The starting design is a helical minibinder of 94 residues, set against the twitching motility protein PilT from Nitrosomonadales, possibly just one domain of it.

Target sequence: MLGRVDPKNNMRVVLDTNVILSALLFANGNLAWLKKAWQAKSIRPVISNATKEDLFDSLNYPKFDLSIAEQDLLLEEFFPYCEIASISNWMPSHGIFSQVFLAVAHKAKVDALVSVEKDLLALRGSFIPSIFTVEELRKRLQEERLA

Starting binder: SREERGRRLGRRLEEVLMAAARRARLSPEEAAEIRRDLERRARDFERRERERTPESRRRNERVLAMYRLVIRRAEDGGDPEYVLAFYRRLFRRL

Backbone model:
Amino acid sequence: MLGRVDPKNNMRVVLDTNVILSALLFANGNLAWLKKAWQAKSIRPVISNATKEDLFDSLNYPKFDLSIAEQDLLLEEFFPYCEIASISNWMPSHGIFSQVFLAVAHKAKVDALVSVEKDLLALRGSFIPSIFTVEELRKRLQEERLA
Amino acid sequence: SREERGRRLGRRLEEVLMAAARRARLSPEEAAEIRRDLERRARDFERRERERTPESRRRNERVLAMYRLVIRRAEDGGDPEYVLAFYRRLFRRL
């Protein structure tokens, strides 16, 4: 029954808010595979209370024209698959919110931070854990599935 | 009214799902099952509108949200198989 399971096959990732929004809102975009991946448990998104609140605020932006019921339905497609991490007593330097993603990724010891934001991507090579573009994550998952 | 919106969105939902079914090359039997499901849900929506309870109202607002999310995904050019899977996944939660 409990055959050997390699924990590395469940890649733990922090996704920046814009990546999550794109996967939830736009089915025709390049990120449909990403939503399928977290729902199939090929990856495990890691969030904190701060990044959770940022996602709530972002879905409530008037330009998306989503009712509360629609926002709740979209979040039900994501939160049940997430791991919660704590970053208690941590505050972003100089009020820069994108640093919260770095703090969560570092403190939770995730396998990667996945982002489309230039400021986060500029830290590739100097930050641990690794920072991937969305395309790099896709390629990594394709290689693992074939390997 | 919510009842009128429900009829409009219900008809639009049928249009987009039948178009998706054709593009995904579902069998006529599979397409008919979707159509029967939509007819059943439309009748349930109208019945809940007549009940006039807070619970029925909340349920129908959730149904309208599901209609709009599926329609939006189809109109944004979603892959037909993904649109159909999204419809099935959301509506199982009713």

The binder sits on its third and fourth helices. From helix 3, Ala65, Met66 and Leu69 cover a target patch formed by Ala69, Glu70, Leu73 and Leu74. Around them, binder Arg62, Arg68, Arg89 and Arg93 pair with target acids, while Arg72, Arg73 and Asp76 form hydrogen bonds involving the backbone. All structures and outcomes here are computed, and none has been tested experimentally.

## Variant 1: Tyr82→Glu

Binder Tyr82, on helix 4, rests against target Ala27 and Lys36. There is reason to expect that Tyr82→Glu makes binding stronger. The glutamate forms a salt bridge with target Lys35, and binder Leu90 settles onto target Leu73, although binder Arg68 loses target Asp65 and Arg89 loses target Tyr81. An acid probably suits this lysine-bearing edge better than a ring does. The variant becomes the parent sequence.

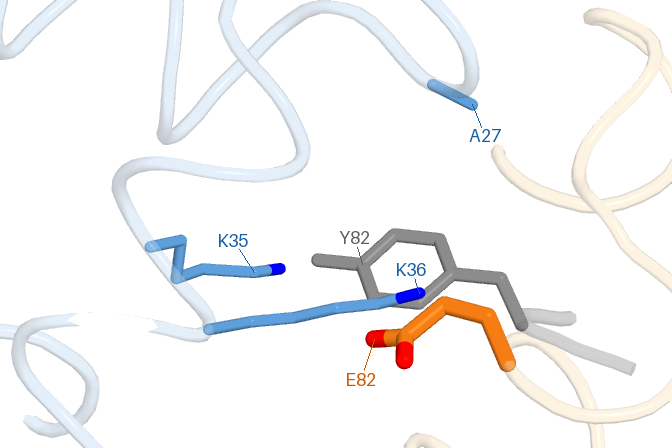
Tyr82→Glu near target Ala27, Lys35 and Lys36, with the old side chain gray, the new one orange and target residues blue. Only one of the repeated predictions is pictured each time, with dashes for its possible hydrogen bonds; the text follows the consensus of the predictions, so the two can differ.

## Variant 2: Met66→Phe

Binder Met66, on helix 3, lies against target Leu73. For Met66→Phe, the predicted binding verdict is unfavorable. The phenylalanine only grazes Leu73, so the rigid ring may fit less easily than a flexible methionine. Met66 stays.

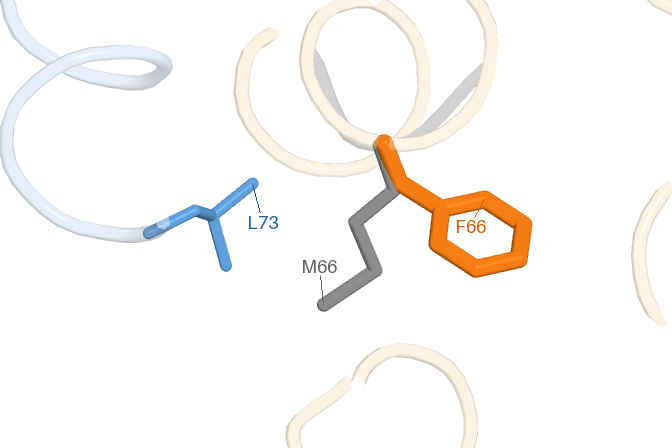
Met66→Phe beside target Leu73.

## Variant 3: Gly78→Tyr

Binder Gly78 is a loop residue that just brushes target Ala27. With Gly78→Tyr, the binder is predicted to bind less readily. The tyrosine contacts Ala27 and Asn28 and hydrogen-bonds to the Ala27 backbone, and binder Arg62 gains packing on target Leu73. However, binder Arg73 comes off Ala27. That displacement, or the loop's need for a flexible glycine, may outweigh the additions, and the mutation is dropped.

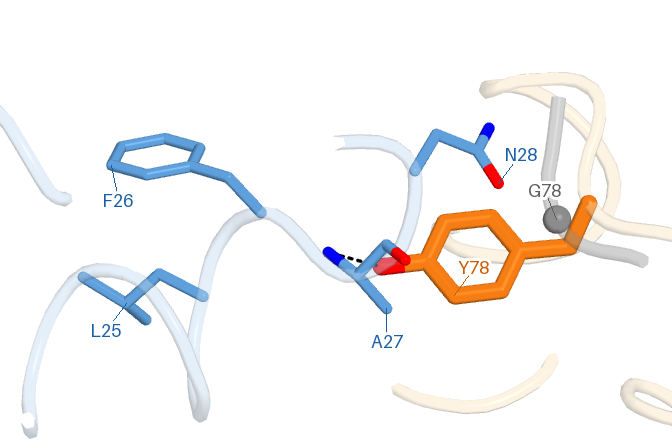
Gly78→Tyr alongside target Leu25, Phe26, Ala27 and Asn28.

## Variant 4: Leu69→Gly

Binder Leu69 reaches from helix 3 to target Glu70, Leu73 and Leu74. The Leu69→Gly variant is predicted to bind far less tightly than the parent sequence. No reliable bound arrangement emerges. Glycine presumably empties the hydrophobic center of the interface and loosens the helix as well, so the leucine is retained.

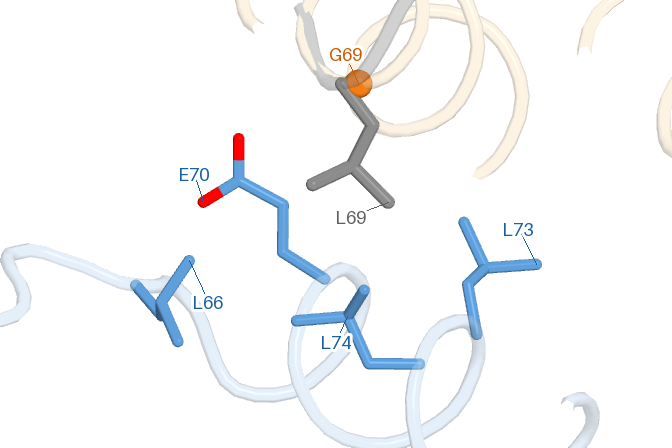
Leu69→Gly, overlaid on the parent's pose, with target Leu66, Glu70, Leu73 and Leu74.

## Variant 5: Leu13→Ala

Binder Leu13, on helix 1, has no persistent contact with the target. After Leu13→Ala, the binder shows a computed gain in affinity. The alanine makes no steady contact either, and binder Met66 actually leaves target Leu73. The contacts do not explain the gain, though the binder's helices may pack differently. Ala13 joins Glu82 in the parent sequence.

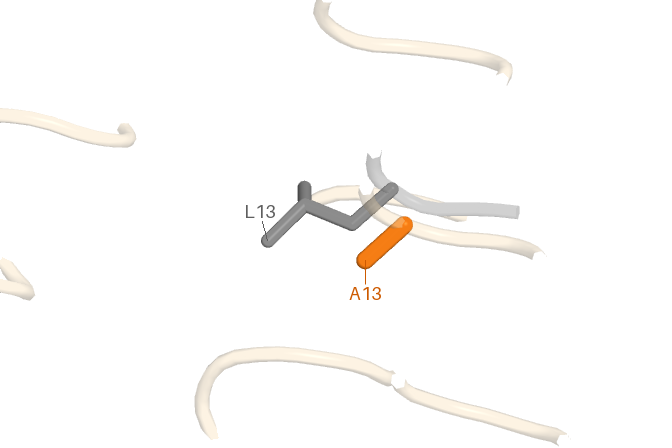
Leu13→Ala, with no target residue close enough to draw.

## Variant 6: Arg62→Gln/Leu69→Ser

On helix 3, binder Arg62 pairs with target Glu76, while Leu69 covers target Glu70, Leu73 and Leu74. Arg62→Gln/Leu69→Ser gives a large predicted loss of affinity. The binder finds no convincing placement. The mutations cannot be separated here, but a small polar serine at 69 would plausibly leave the same gap as glycine. Neither is kept.

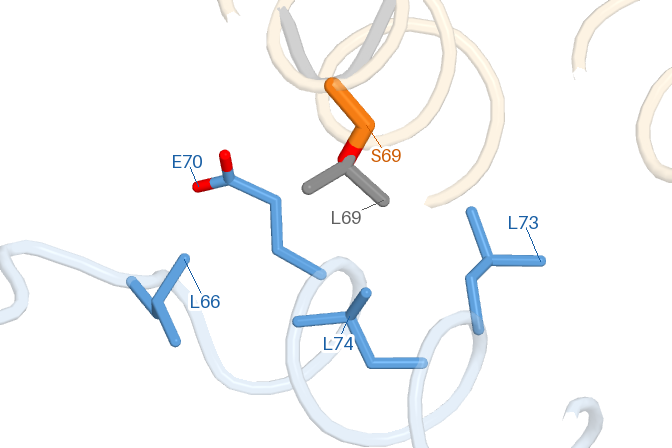
Leu69→Ser, overlaid on the parent's pose, with target Leu66, Glu70, Leu73 and Leu74.

## Variant 7: Ala85→Gly

Binder Ala85 sits on helix 4 without steadily touching the target. We can expect Ala85→Gly to leave binding about as strong as before. The glycine also stays clear of the target. Binder Arg62 loses its salt bridge to target Glu76, which suggests that this pair is dispensable. The parent sequence is unchanged.

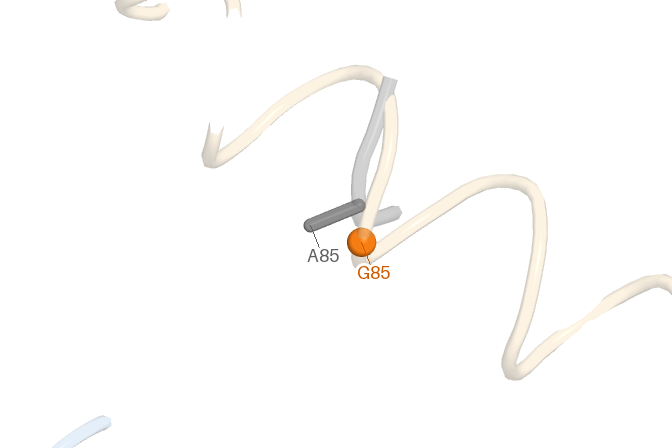
Ala85→Gly, with no target residue in drawing range.

## Variant 8: Gly78→Asp/Arg89→Leu

Binder Gly78 skims target Ala27, and Arg89, on helix 4, lies along target Glu77 and pairs with it, close to the like charge of Lys35. Looking at Gly78→Asp/Arg89→Leu, the modelled verdict on binding is strongly unfavorable.

Asp78 only brushes Ala27 and Asn28, and Leu89 touches Glu77 without offering a countercharge. Binder Arg73 now pairs with Glu77, while Arg62 loses target Glu76 and Arg72 loses the Phe64 backbone. Removing the charge at 89 is a plausible cause, but the loop mutation may contribute. Both are discarded.

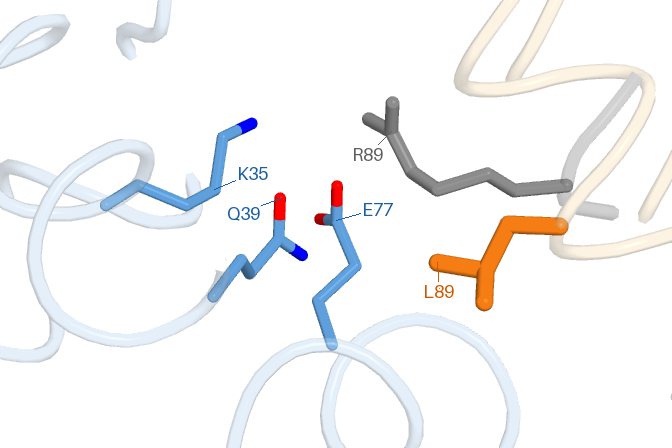
Arg89→Leu with target Lys35, Gln39 and Glu77.

## Variant 9: Arg89→Ile

Binder Arg89, the partner of target Glu77, now changes alone. Carrying Arg89→Ile, the binder is expected to bind much less readily. No dependable pose is found. Like leucine, isoleucine cannot balance the acid, so the salt bridge seems worth more than any relief from repulsion by target Lys35. Arg89 stays.

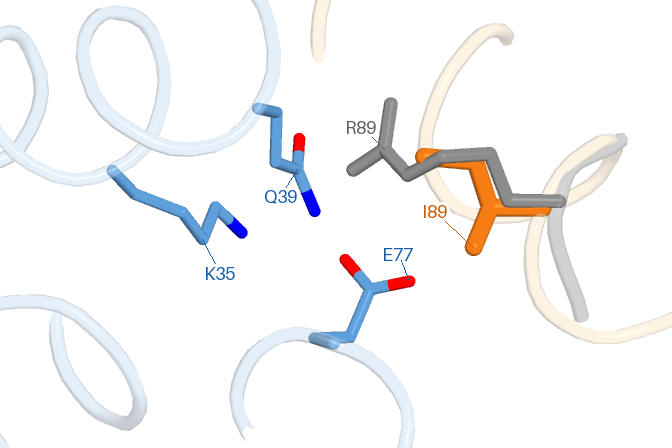
Arg89→Ile, overlaid on the parent's pose, with target Lys35, Gln39 and Glu77.

## Variant 10: Ala65→Tyr

Binder Ala65, on helix 3, fits against target Ala69 and Glu70. The Ala65→Tyr variant binds far less tightly than the parent sequence in the prediction. Its placement becomes uncertain. The helices probably approach too closely here to admit a ring, and the alanine is retained.

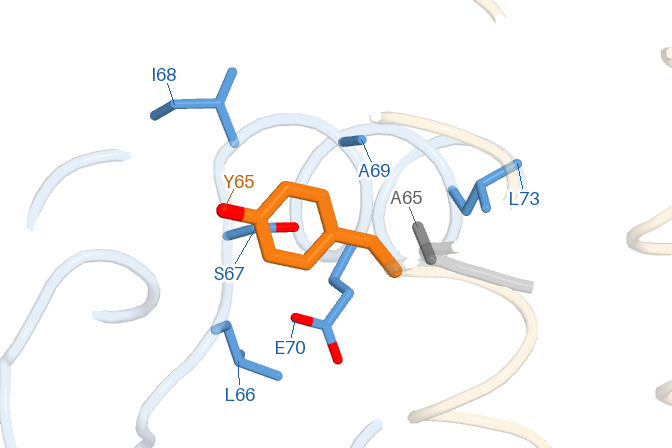
Ala65→Tyr, overlaid on the parent's pose, with target Leu66, Ser67, Ile68, Ala69, Glu70 and Leu73.

## Variant 11: Arg62→Gln/Leu90→Arg

Binder Arg62 pairs with target Glu76, and Leu90, on helix 4, rests on target Leu73. After Arg62→Gln/Leu90→Arg, the binder is expected to lose affinity.

Gln62 makes only glancing contact with target Ala69 and Leu73. Arg90 lies on Leu73 and Glu76 and pairs with Glu77, and binder Asp79 gains a salt bridge to target Lys36. Against that, binder Glu82 comes near the like charge of Glu77, and Arg93 stops packing on Glu76. The new pairs apparently fail to compensate, though neither mutation can be blamed alone. The parent sequence stands.

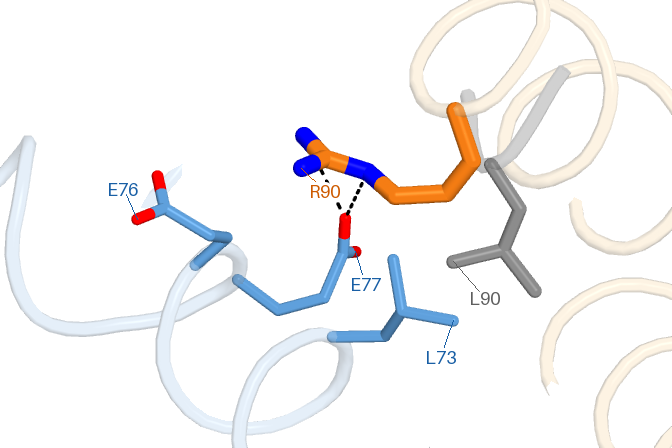
Leu90→Arg with target Leu73, Glu76 and Glu77.

## Variant 12: Arg68→Leu/Arg73→Lys

On helix 3, binder Arg68 lies against target Glu70 and pairs with it. Arg73 hydrogen-bonds to the target Leu24 backbone and rests on Ala27, near the positive Lys35. Arg68→Leu/Arg73→Lys brings a large computed drop in affinity. Both new residues keep the packing, but Leu68 gives up the salt bridge, and Lys73 loses the hydrogen bond while remaining near Lys35. Either loss could be responsible, and both arginines stay.

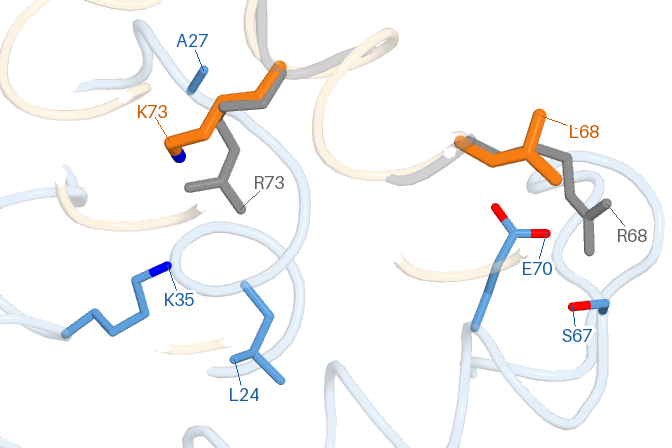
Arg68→Leu/Arg73→Lys with target Leu24, Ala27, Lys35, Ser67 and Glu70.

## Variant 13: Ala65→Phe/Arg89→Ile

Binder Ala65 meets target Ala69 and Glu70, and Arg89 pairs with target Glu77. There is reason to expect that Ala65→Phe/Arg89→Ile makes binding much weaker. No trustworthy complex results. Ile89 had that effect alone, so this says little about Phe65, although it may crowd the site as tyrosine seemed to. Neither is adopted.

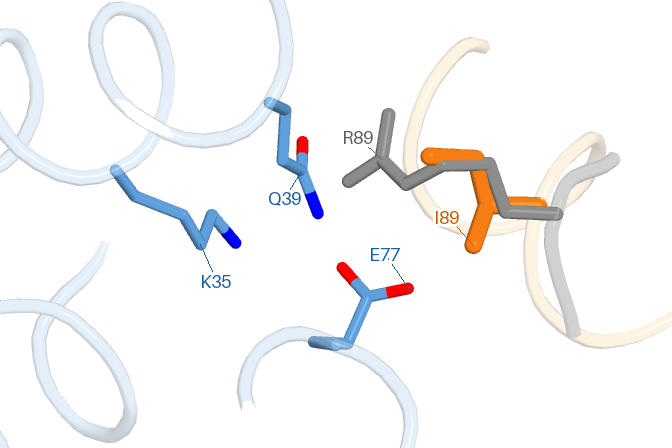
Arg89→Ile from this double mutant, overlaid on the parent's pose, with target Lys35, Gln39 and Glu77.

## Variant 14: Glu51→Arg/Leu94→Ile

Binder Glu51, in a loop, and Leu94, at the C-terminus, have no lasting target contacts. For Glu51→Arg/Leu94→Ile, the computed binding verdict is favorable. Neither new residue engages the target steadily, but binder Arg93 gains a hydrogen bond to the target Leu73 backbone. A shift at the end of helix 4 or a more positive charge might help, though neither mutation is isolated. Both enter the parent sequence.

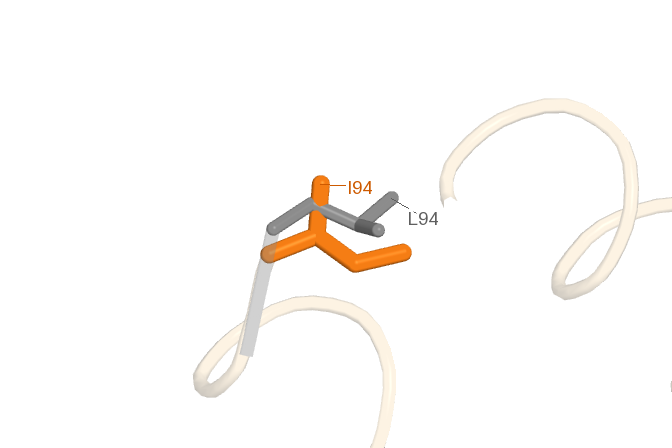
Leu94→Ile, with no target residue near enough to show.

## Variant 15: Tyr87→Phe

Binder Tyr87, on helix 4, makes no steady target contact. With Tyr87→Phe, the binder is predicted to bind about as before. The phenylalanine also stays off the target, so the hydroxyl seems unimportant to the interface. Tyr87 remains.

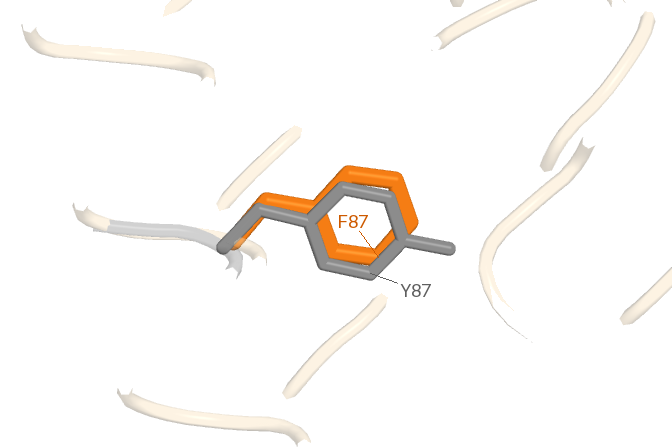
Tyr87→Phe, with no target residue close enough to draw.

## Variant 16: Arg73→Gln

Binder Arg73 hydrogen-bonds to the target Leu24 backbone and lies on Ala27. The Arg73→Gln variant is modelled as binding far less tightly than the parent sequence. The binder takes a different pose, with Gln73 hydrogen-bonded to target Ser22 and resting on Phe26. Since lysine also missed Leu24, arginine's reach and guanidinium group probably help fix the binder's position. The mutation is dropped.

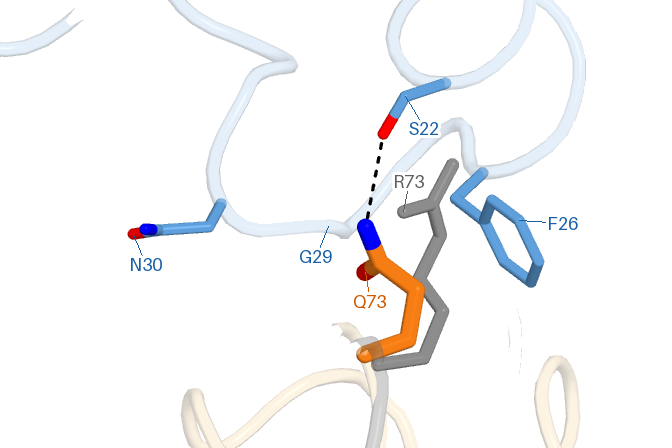
Arg73→Gln, with the old binder overlaid on the new pose, near target Ser22, Phe26, Gly29 and Asn30.

## The resulting design

The best design is variant 14, carrying Leu13→Ala/Glu51→Arg/Tyr82→Glu/Leu94→Ile. It is predicted to bind far better than the start, through a confidently modelled interface.

Final binder: SREERGRRLGRRAEEVLMAAARRARLSPEEAAEIRRDLERRARDFERRERRRTPESRRRNERVLAMYRLVIRRAEDGGDPEEVLAFYRRLFRRI

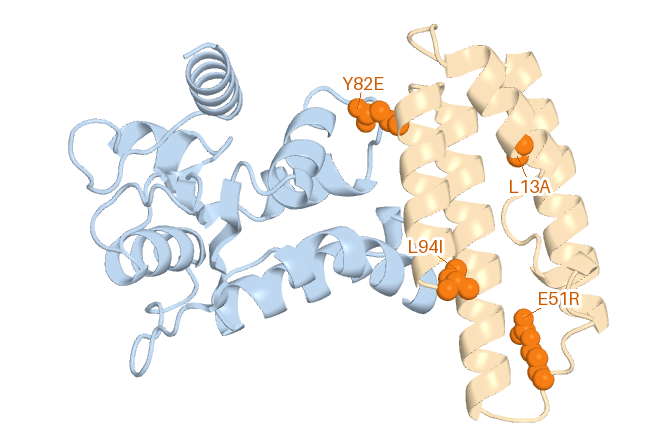
The final complex, with the target pale blue, the binder pale orange and side chains that differ from the start as orange spheres.

The predictions favor a close-fitting hydrophobic center: binder Leu69 over target Leu73 and Leu74, a small alanine at binder position 65, and Leu90 alongside. Around it they favor Arg89 facing target Glu77 and Arg73 reaching the Leu24 backbone. Binder Arg68 and Arg72 pair with target Glu70, and Arg93 with Glu76 and Glu77, though none was tested alone. Binder position 82 prefers an acid near the target's lysines, and in the final design it pairs with Lys36.

The predictions argue against shrinking binder residue 69, placing rings at 65 or 66, replacing Gly78 with tyrosine, making 89 hydrophobic or shortening Arg73. Positions away from the interface can help, but extra contacts alone do not guarantee better predicted binding.